Side-chain replacements in a minibinder against competence protein A

The starting design was a 77-residue minibinder with an extended N-terminal loop followed by β-strands, modelled against competence protein A from Planctomycetota (possibly a single domain of it). All structures and binding outcomes described here came from computation, and none was measured.

Target sequence: MTSAPPQSSIPSADVNHAAPVTTPGRRSRWFSQTGKAYVGIDVGEHVVRVATLRPIGRNPDDFKWAGRHQFDLPTERNQDMTPEWLDGVLETIDRRLPRCIDGDTNLTAIALPIAWTHYQTVIGTEIPQMRQRCSEMFARSVFQSPAHLSHWPVVGAHHGKPGGEDQYVIAATAEQTACQITDIVSDNGYIVQSILPHGVALVHAAESLTGIDAQCVLWLSQASALIAVRHQTGVGLTRTLPSVPDQILRLDQADRPLDAHALRPYLSEVAREFRATARYAARADMAAGSKKPILIAGPLAEIPGVDEIIATLTETPVAIWSYQGTSRPATLAKHRHRDPELVRRLDSSYAGALSLALAASRGSRRGYGR

Starting binder sequence: MDYHYSLIVNPIRFRVEYEGKIYFVRIFLDPFKYKGKKYVYVIIRVFDENGNLVASSDLLFEIEGDKLKLLSVKTSS

Here is the predicted structure of the unmutated complex.
Amino acid sequence: MTSAPPQSSIPSADVNHAAPVTTPGRRSRWFSQTGKAYVGIDVGEHVVRVATLRPIGRNPDDFKWAGRHQFDLPTERNQDMTPEWLDGVLETIDRRLPRCIDGDTNLTAIALPIAWTHYQTVIGTEIPQMRQRCSEMFARSVFQSPAHLSHWPVVGAHHGKPGGEDQYVIAATAEQTACQITDIVSDNGYIVQSILPHGVALVHAAESLTGIDAQCVLWLSQASALIAVRHQTGVGLTRTLPSVPDQILRLDQADRPLDAHALRPYLSEVAREFRATARYAARADMAAGSKKPILIAGPLAEIPGVDEIIATLTETPVAIWSYQGTSRPATLAKHRHRDPELVRRLDSSYAGALSLALAASRGSRRGYGR
Amino acid sequence: MDYHYSLIVNPIRFRVEYEGKIYFVRIFLDPFKYKGKKYVYVIIRVFDENGNLVASSDLLFEIEGDKLKLLSVKTSS
């Protein structure tokens, strides 16, 4: 949370807005600019986070973090996502997403919850036809409804392997759910340019927004986790990781905040999965430069000590995702915390939303061939 | 180098009235490159007025200059 350490140990999460200007006149004269805004909407399993980037000056990659907003989603107890629960999610997004102000262009990228996206590595000798077959498989076996896909190469993955064929990651999500969320976001005045897999957005934006040349991004939240390996030209291998066990989450009660010590058994599983992924990536020459840090992001990365535990367990340097731009929203810049390091840790929950906002800015500049 | 990362958004949408019934059509266009060739995956979904999927086609084209070469069709209803 803004002014504070992770979630339940903090007396309240900051509210607010893709723009701090949801009330009339909320936009200060310093930030009273009509024109281009780039918005990232990170739809998590339990929290939606929205970040707004606005360009400053003539440099097309020079942004300020102009706004943030978050709100809770209904929690499903038994992990089965029912139609009633999904309707509640959609209604909540429609009600709680800030309505865009007339005159602003809000070019938007969205990520769906990690749990709603499925990943599969395939051999890519005929990826156009393979993708069609995967679409049928996901529709029948996973979603029981039409699937939407994206794909990217695991570059170098076939190097030194029998057959010499390229490997690809295919990411899939339920088409109807993606469309329903896109419709609601559009109805609230946003111009949706893309839905991106969460890890893709994180890896693409990491160096630009943090200044850190990382070997991978490790997203850690209570309900979901993933690793996205960075490749020279983009994203390589991407995998979902185990989520925090319920037993550990129940320790996060009002009188016992979740801390890094409580998470250590979980972080051991994360470290094991990282080592397996890194070993595979090293054979494929994807994560060149084993001296490069792991970049951790998400709500759990805000907890003091998590970075140190991961670094020890992986024997790899760890950096915490922190926005390095010129300014942050006023609600994060408040002096609730005098310690700049704690303020920068709070950026980490917005890593996904900020990464999506940057993707939206780059999507408006890309040509054919996507 | 650009890879195909984005999940499909912003379908072409329109409403069709046929024999007194209303249908909603979505068409997704998903262009991509693979091994130096250009492709487009065209996805057509037809829904009745209750929102039920009543027809669907997934078409794969190779783009050769100003021509589309149909490579594959999958249809369901």

The binder's loop lay along the target's strands, with backbone hydrogen bonds from binder His4 to target His151 and from binder Leu7 to target Ile195. The binder's strands covered helical target residues around Pro128 and Gln132 and around Glu175 and Cys179. Binder Arg13, Asp30, Arg45 and Lys74 formed salt bridges with target Asp183, Arg131, Glu175 and Glu136, respectively. Every replacement below was made in the binder.

(1) The first design carried Tyr34Phe, in the second strand. The tyrosine had hydrogen-bonded to the backbone of target Thr125 and rested against Glu126, Ile127, Pro128 and Tyr168. The design came out about level with the start in the prediction, and the replacement was not kept. Phenylalanine lost the hydrogen bond but lay against target Thr125, Ile127, Pro128 and Tyr168, suggesting that the hydroxyl added little to the ring's packing.

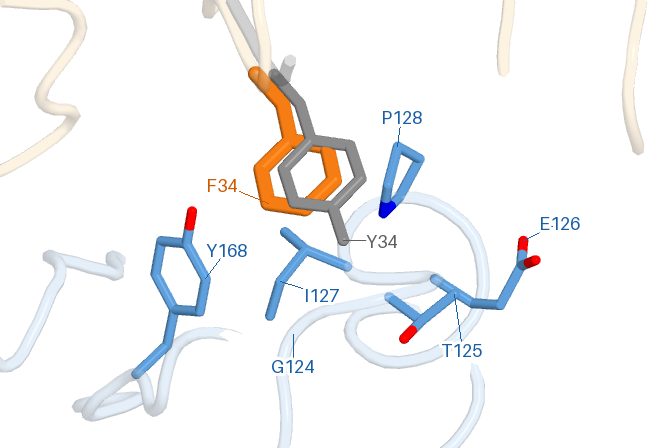
Tyr34Phe beside target Thr125, Ile127, Pro128 and Tyr168, with the old side chain gray, the new one orange and target residues blue. Each close-up shows one of several predicted models, with close polar atoms joined by dashes; the text counts only contacts that most of the models share.

(2) Ile8Phe changed a loop residue that had packed only against target His148. This design came out ahead in the prediction and became the best design so far. Phe8 retained His148, reached target Ala178, Cys179, Thr182 and Ile195, and made a backbone hydrogen bond with Ile195. The larger ring probably filled a mostly nonpolar space between helix and strands, outweighing the hydrogen bonds lost by binder Tyr5, Asn10 and Asp58.

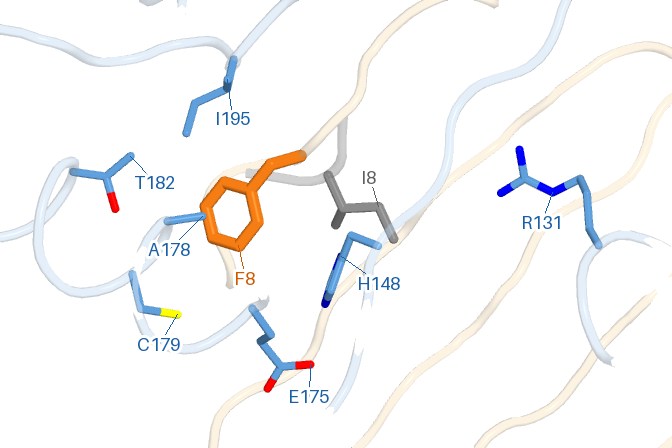
Ile8Phe among target His148, Ala178, Cys179, Thr182 and Ile195.

(3) Asp2Tyr and Arg45Tyr were introduced together. Asp2, in the loop, had no persistent target contact, while Arg45, in the third strand, touched target Pro146 and paired with Glu175. The prediction put the pair far behind the best design so far. No reliable binding arrangement emerged. Removing the salt bridge was a plausible cause, but the two effects could not be separated.

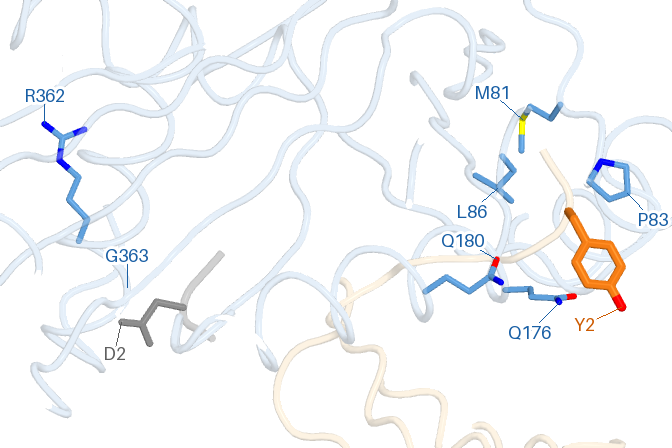
Asp2Tyr, overlaid on the earlier design's pose, near target Met81, Pro83, Leu86, Gln176 and Gln180.

(4) The next design combined Leu7Ser with Tyr41Gln. Leu7 had nestled among target Leu149, Ser150, Ala171, Ala172, Thr173, Ile195, Leu196 and Pro197. Tyr41, in the third strand, had hydrogen-bonded to the target's Pro128 backbone and leaned on Arg131. In the prediction, this design fell far behind. The binder shifted, Ser7 held no lasting contact, and Phe8 left target Ala178 and Cys179, although Gln41 hydrogen-bonded to Arg131. A small polar serine probably could not fill leucine's hydrophobic pocket, though Gln41 may also have contributed.

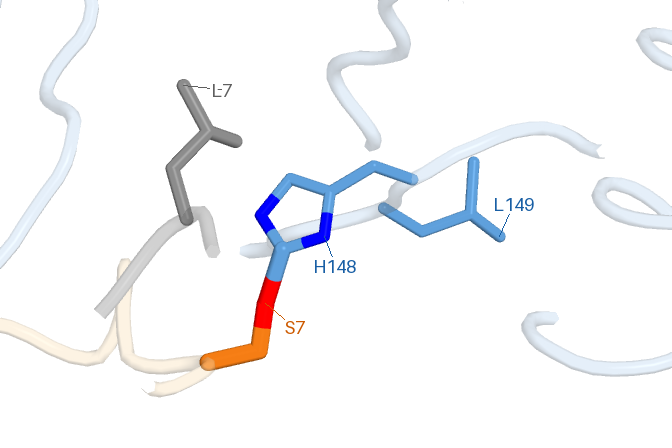
Leu7Ser near target His148 and Leu149, with the old binder overlaid on the new pose.

(5) Val9Thr was paired with Asp30Tyr. Val9, in the loop, had only grazed target Gln193, whereas Asp30, in the second strand, formed a salt bridge with Arg131. The result was far behind the best design so far in the prediction. The binder could not be placed with confidence. Exchanging a paired carboxylate for a bulky neutral ring seemed the likelier cause, but neither replacement was tested alone.

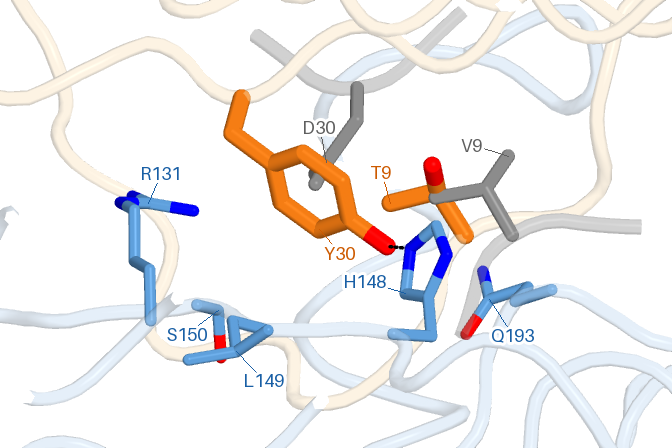
Asp30Tyr and Val9Thr with target Arg131, His148, Leu149, Ser150 and Gln193.

(6) Leu7Asn altered only the leucine that sat between target Leu149, Ala171, Ile195 and Pro197 and bonded to the Ile195 backbone. It came out behind in the prediction. Asn7 merely brushed target His148 and the stretch from Gln193 to Leu196, and the backbone bond was gone. New hydrogen bonds from binder Tyr5 and Asn10 did not make up the difference. Because asparagine is close to leucine in size, the result suggested that this pocket needed nonpolar character.

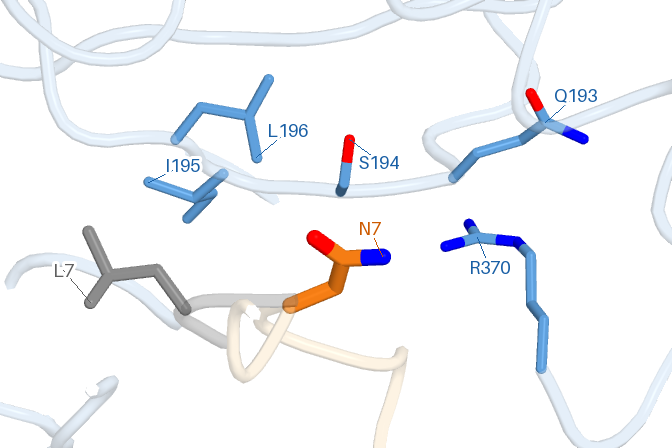
Leu7Asn beside target Gln193, Ser194, Ile195 and Leu196, with the old binder overlaid on the new pose.

(7) Lys35Ile and Ser72Tyr were made in one design. Lys35, in a loop, had made slight contact with target Thr125 and Asp166, and Ser72, in the fifth strand, had hydrogen-bonded to Gln132. This combination trailed by a large margin in the prediction. Its position on the target was uncertain. Tyrosine may have crowded Gln132, or the lysine's charge near Asp166 may have mattered more than its light contact implied.

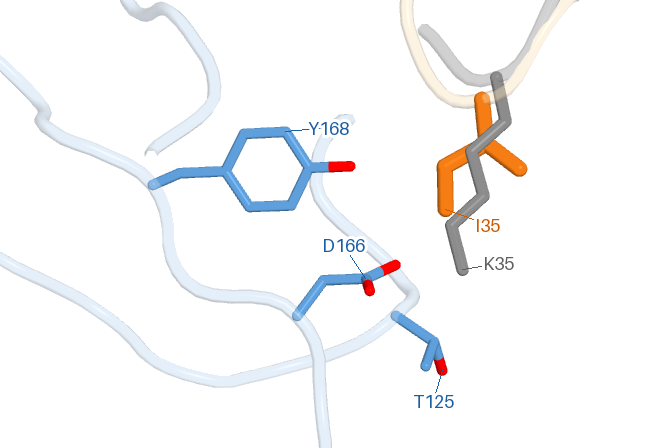
Lys35Ile, overlaid on the earlier design's pose, near target Thr125, Asp166 and Tyr168.

(8) Phe8Gln replaced the ring lying against target His148, Ala178, Cys179, Thr182 and Ile195. The prediction placed it behind the best design so far. Gln8 kept only a glancing contact with His148, and neighboring binder Leu7 lost target Ala171, Ala172 and Pro197. The flexible polar side chain appeared to suit this surface poorly, and the ring may also have helped to seat Leu7.

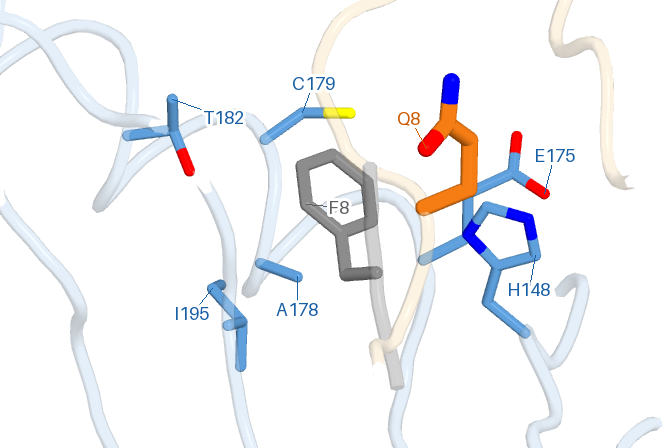
Phe8Gln with target His148, Ala178, Cys179, Thr182 and Ile195.

(9) Met1Asp and Asn10Ile both lay in the N-terminal loop. Met1 had no regular target partner, and Asn10 only skimmed target Thr182, Ser186, Val192 and Gln193. Together they came out ahead in the prediction, and both were carried forward. Asp1 likewise stayed free of the target, but Ile10 packed against Thr182 and Val192, and binder Tyr34 gained a hydrogen bond to the target's Gly124 backbone. The added nonpolar packing was a reasonable explanation, although the gain could be assigned only to the pair.

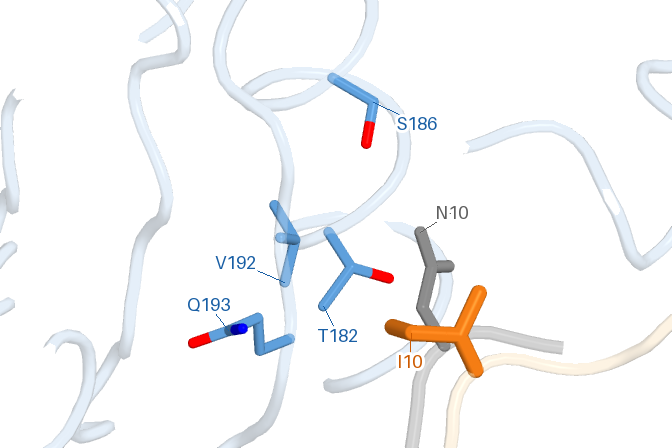
Asn10Ile beside target Thr182, Ser186, Val192 and Gln193.

(10) Ser6Pro accompanied Phe8Ile, which restored the starting residue at position 8. Ser6 had lightly touched target Leu149, Ser150 and Ser194 to Leu196, while Phe8 spanned His148, Ala178, Cys179, Thr182 and Ile195. This design finished behind the best design so far in the prediction. Pro6 met target Leu196, and Ile8 kept His148 and Ala178 and made a backbone bond with Ile195, but no longer reached Cys179 or Thr182. The reduced coverage agreed with design 2, though proline's constraint on the loop could also have played a part.

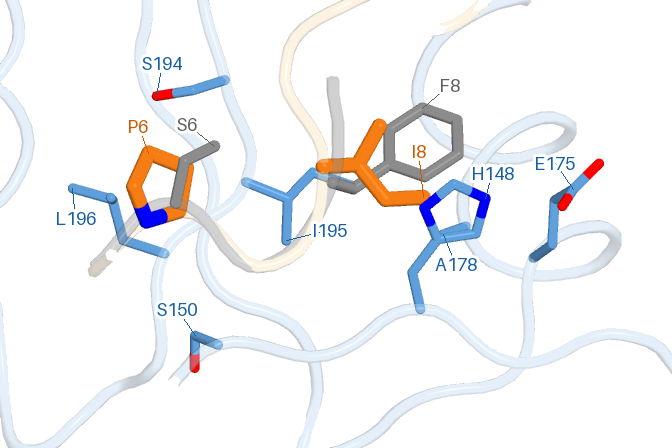
Phe8Ile and Ser6Pro near target His148, Ser150, Ala178, Ile195 and Leu196.

(11) Arg26Met and Phe28Asn changed nearby positions in the second strand. Arg26 had been in marginal contact with target Glu175 and Cys179, and Phe28 had packed against both and against His148. They left the design far behind in the prediction. No dependable model of the complex resulted. Losing the aromatic cover beside Phe8, the positive charge near Glu175, or both could have been responsible.

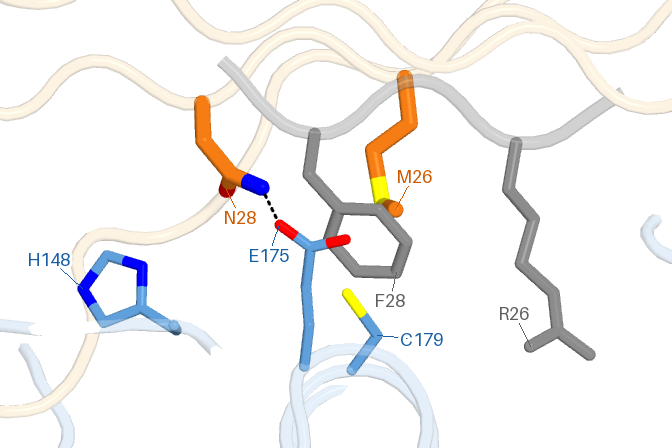
Phe28Asn and Arg26Met with target His148, Glu175 and Cys179.

(12) Leu7Val was combined with Arg45Met. Leu7 had occupied the pocket lined by target Leu149, Ala171, Ala172, Thr173, Ile195 and Pro197, and Arg45 had touched Pro146 and formed a salt bridge with Glu175. The design came out far behind in the prediction. Its placement was too uncertain to assign contacts. Valine is nonpolar but may have been too short for the pocket, and methionine could not supply the charge. Either might have accounted for the loss.

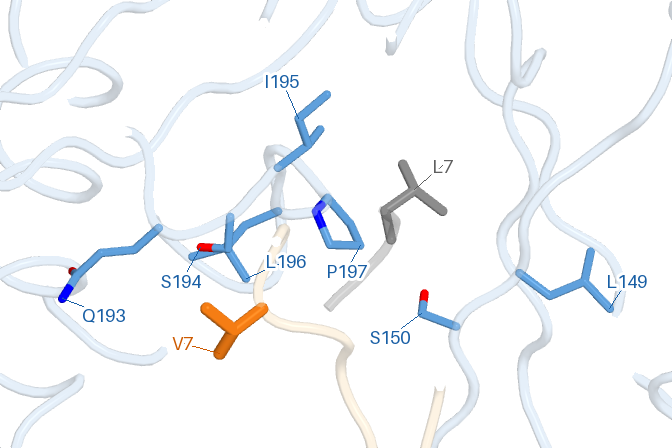
Leu7Val, overlaid on the earlier design's pose, near target Leu149, Ser150, Ile195 and Pro197.

(13) Tyr41Glu and Leu60Met lay in the third and fourth strands. By this stage Tyr41 made only faint contact with target Arg131, Gln132 and Ser135, and Leu60 rested on Pro128. The prediction put this design ahead of the best design so far, and both replacements were kept. Glu41 formed a salt bridge with target Arg131, and Met60 reached Gln132 as well as Pro128. Binder Asp58 also regained its backbone hydrogen bond to Gln132. Charge pairing and methionine's longer reach may both have helped, but their shares were unresolved.

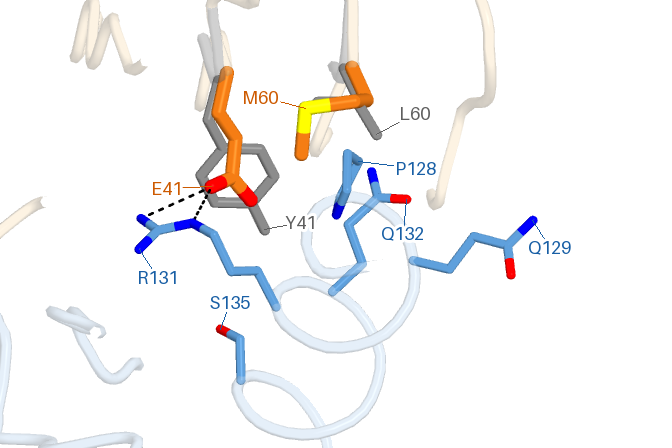
Leu60Met and Tyr41Glu beside target Pro128, Arg131, Gln132 and Ser135.

Design 13 was the best overall, carrying Met1Asp, Ile8Phe, Asn10Ile, Tyr41Glu and Leu60Met. It came out far ahead of the start in the prediction, with a confidently modelled interface.

Final binder sequence: DDYHYSLFVIPIRFRVEYEGKIYFVRIFLDPFKYKGKKYVEVIIRVFDENGNLVASSDLMFEIEGDKLKLLSVKTSS

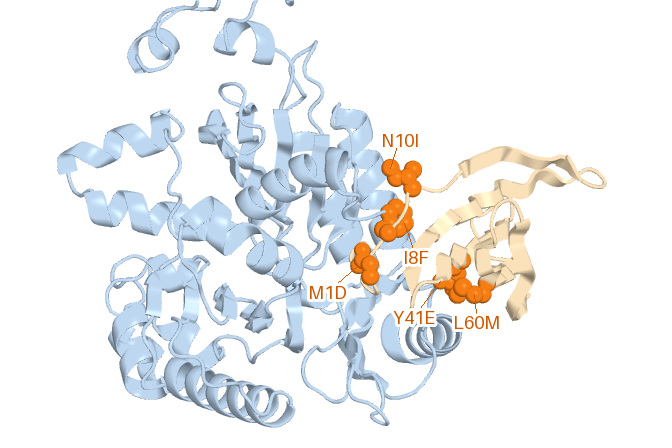
The final complex, with the target pale blue, the binder pale orange and side chains differing from the start shown as orange spheres.

The predictions favored a binder loop held to target His151 and Ile195 by backbone hydrogen bonds and anchored by hydrophobic side chains. Single replacements gave the clearest support to leucine at binder position 7, near target Leu149 and Ile195, and phenylalanine at position 8, between His148 and the Ala178 to Thr182 helix. At position 34, beside target Pro128, tyrosine and phenylalanine served about equally.

Evidence from paired replacements was less direct. It favored nonpolar binder residues at 10, 28 and 60, acidic ones at 30 and 41 facing target Arg131, and arginines at 26 and 45 facing Glu175. It also supported retaining binder Lys35 near target Asp166 and Ser72 beside Gln132. The changes to avoid, on these predictions, were polar or smaller residues at binder positions 7 and 8, and probably any that removed the salt bridges to target Arg131 or Glu175.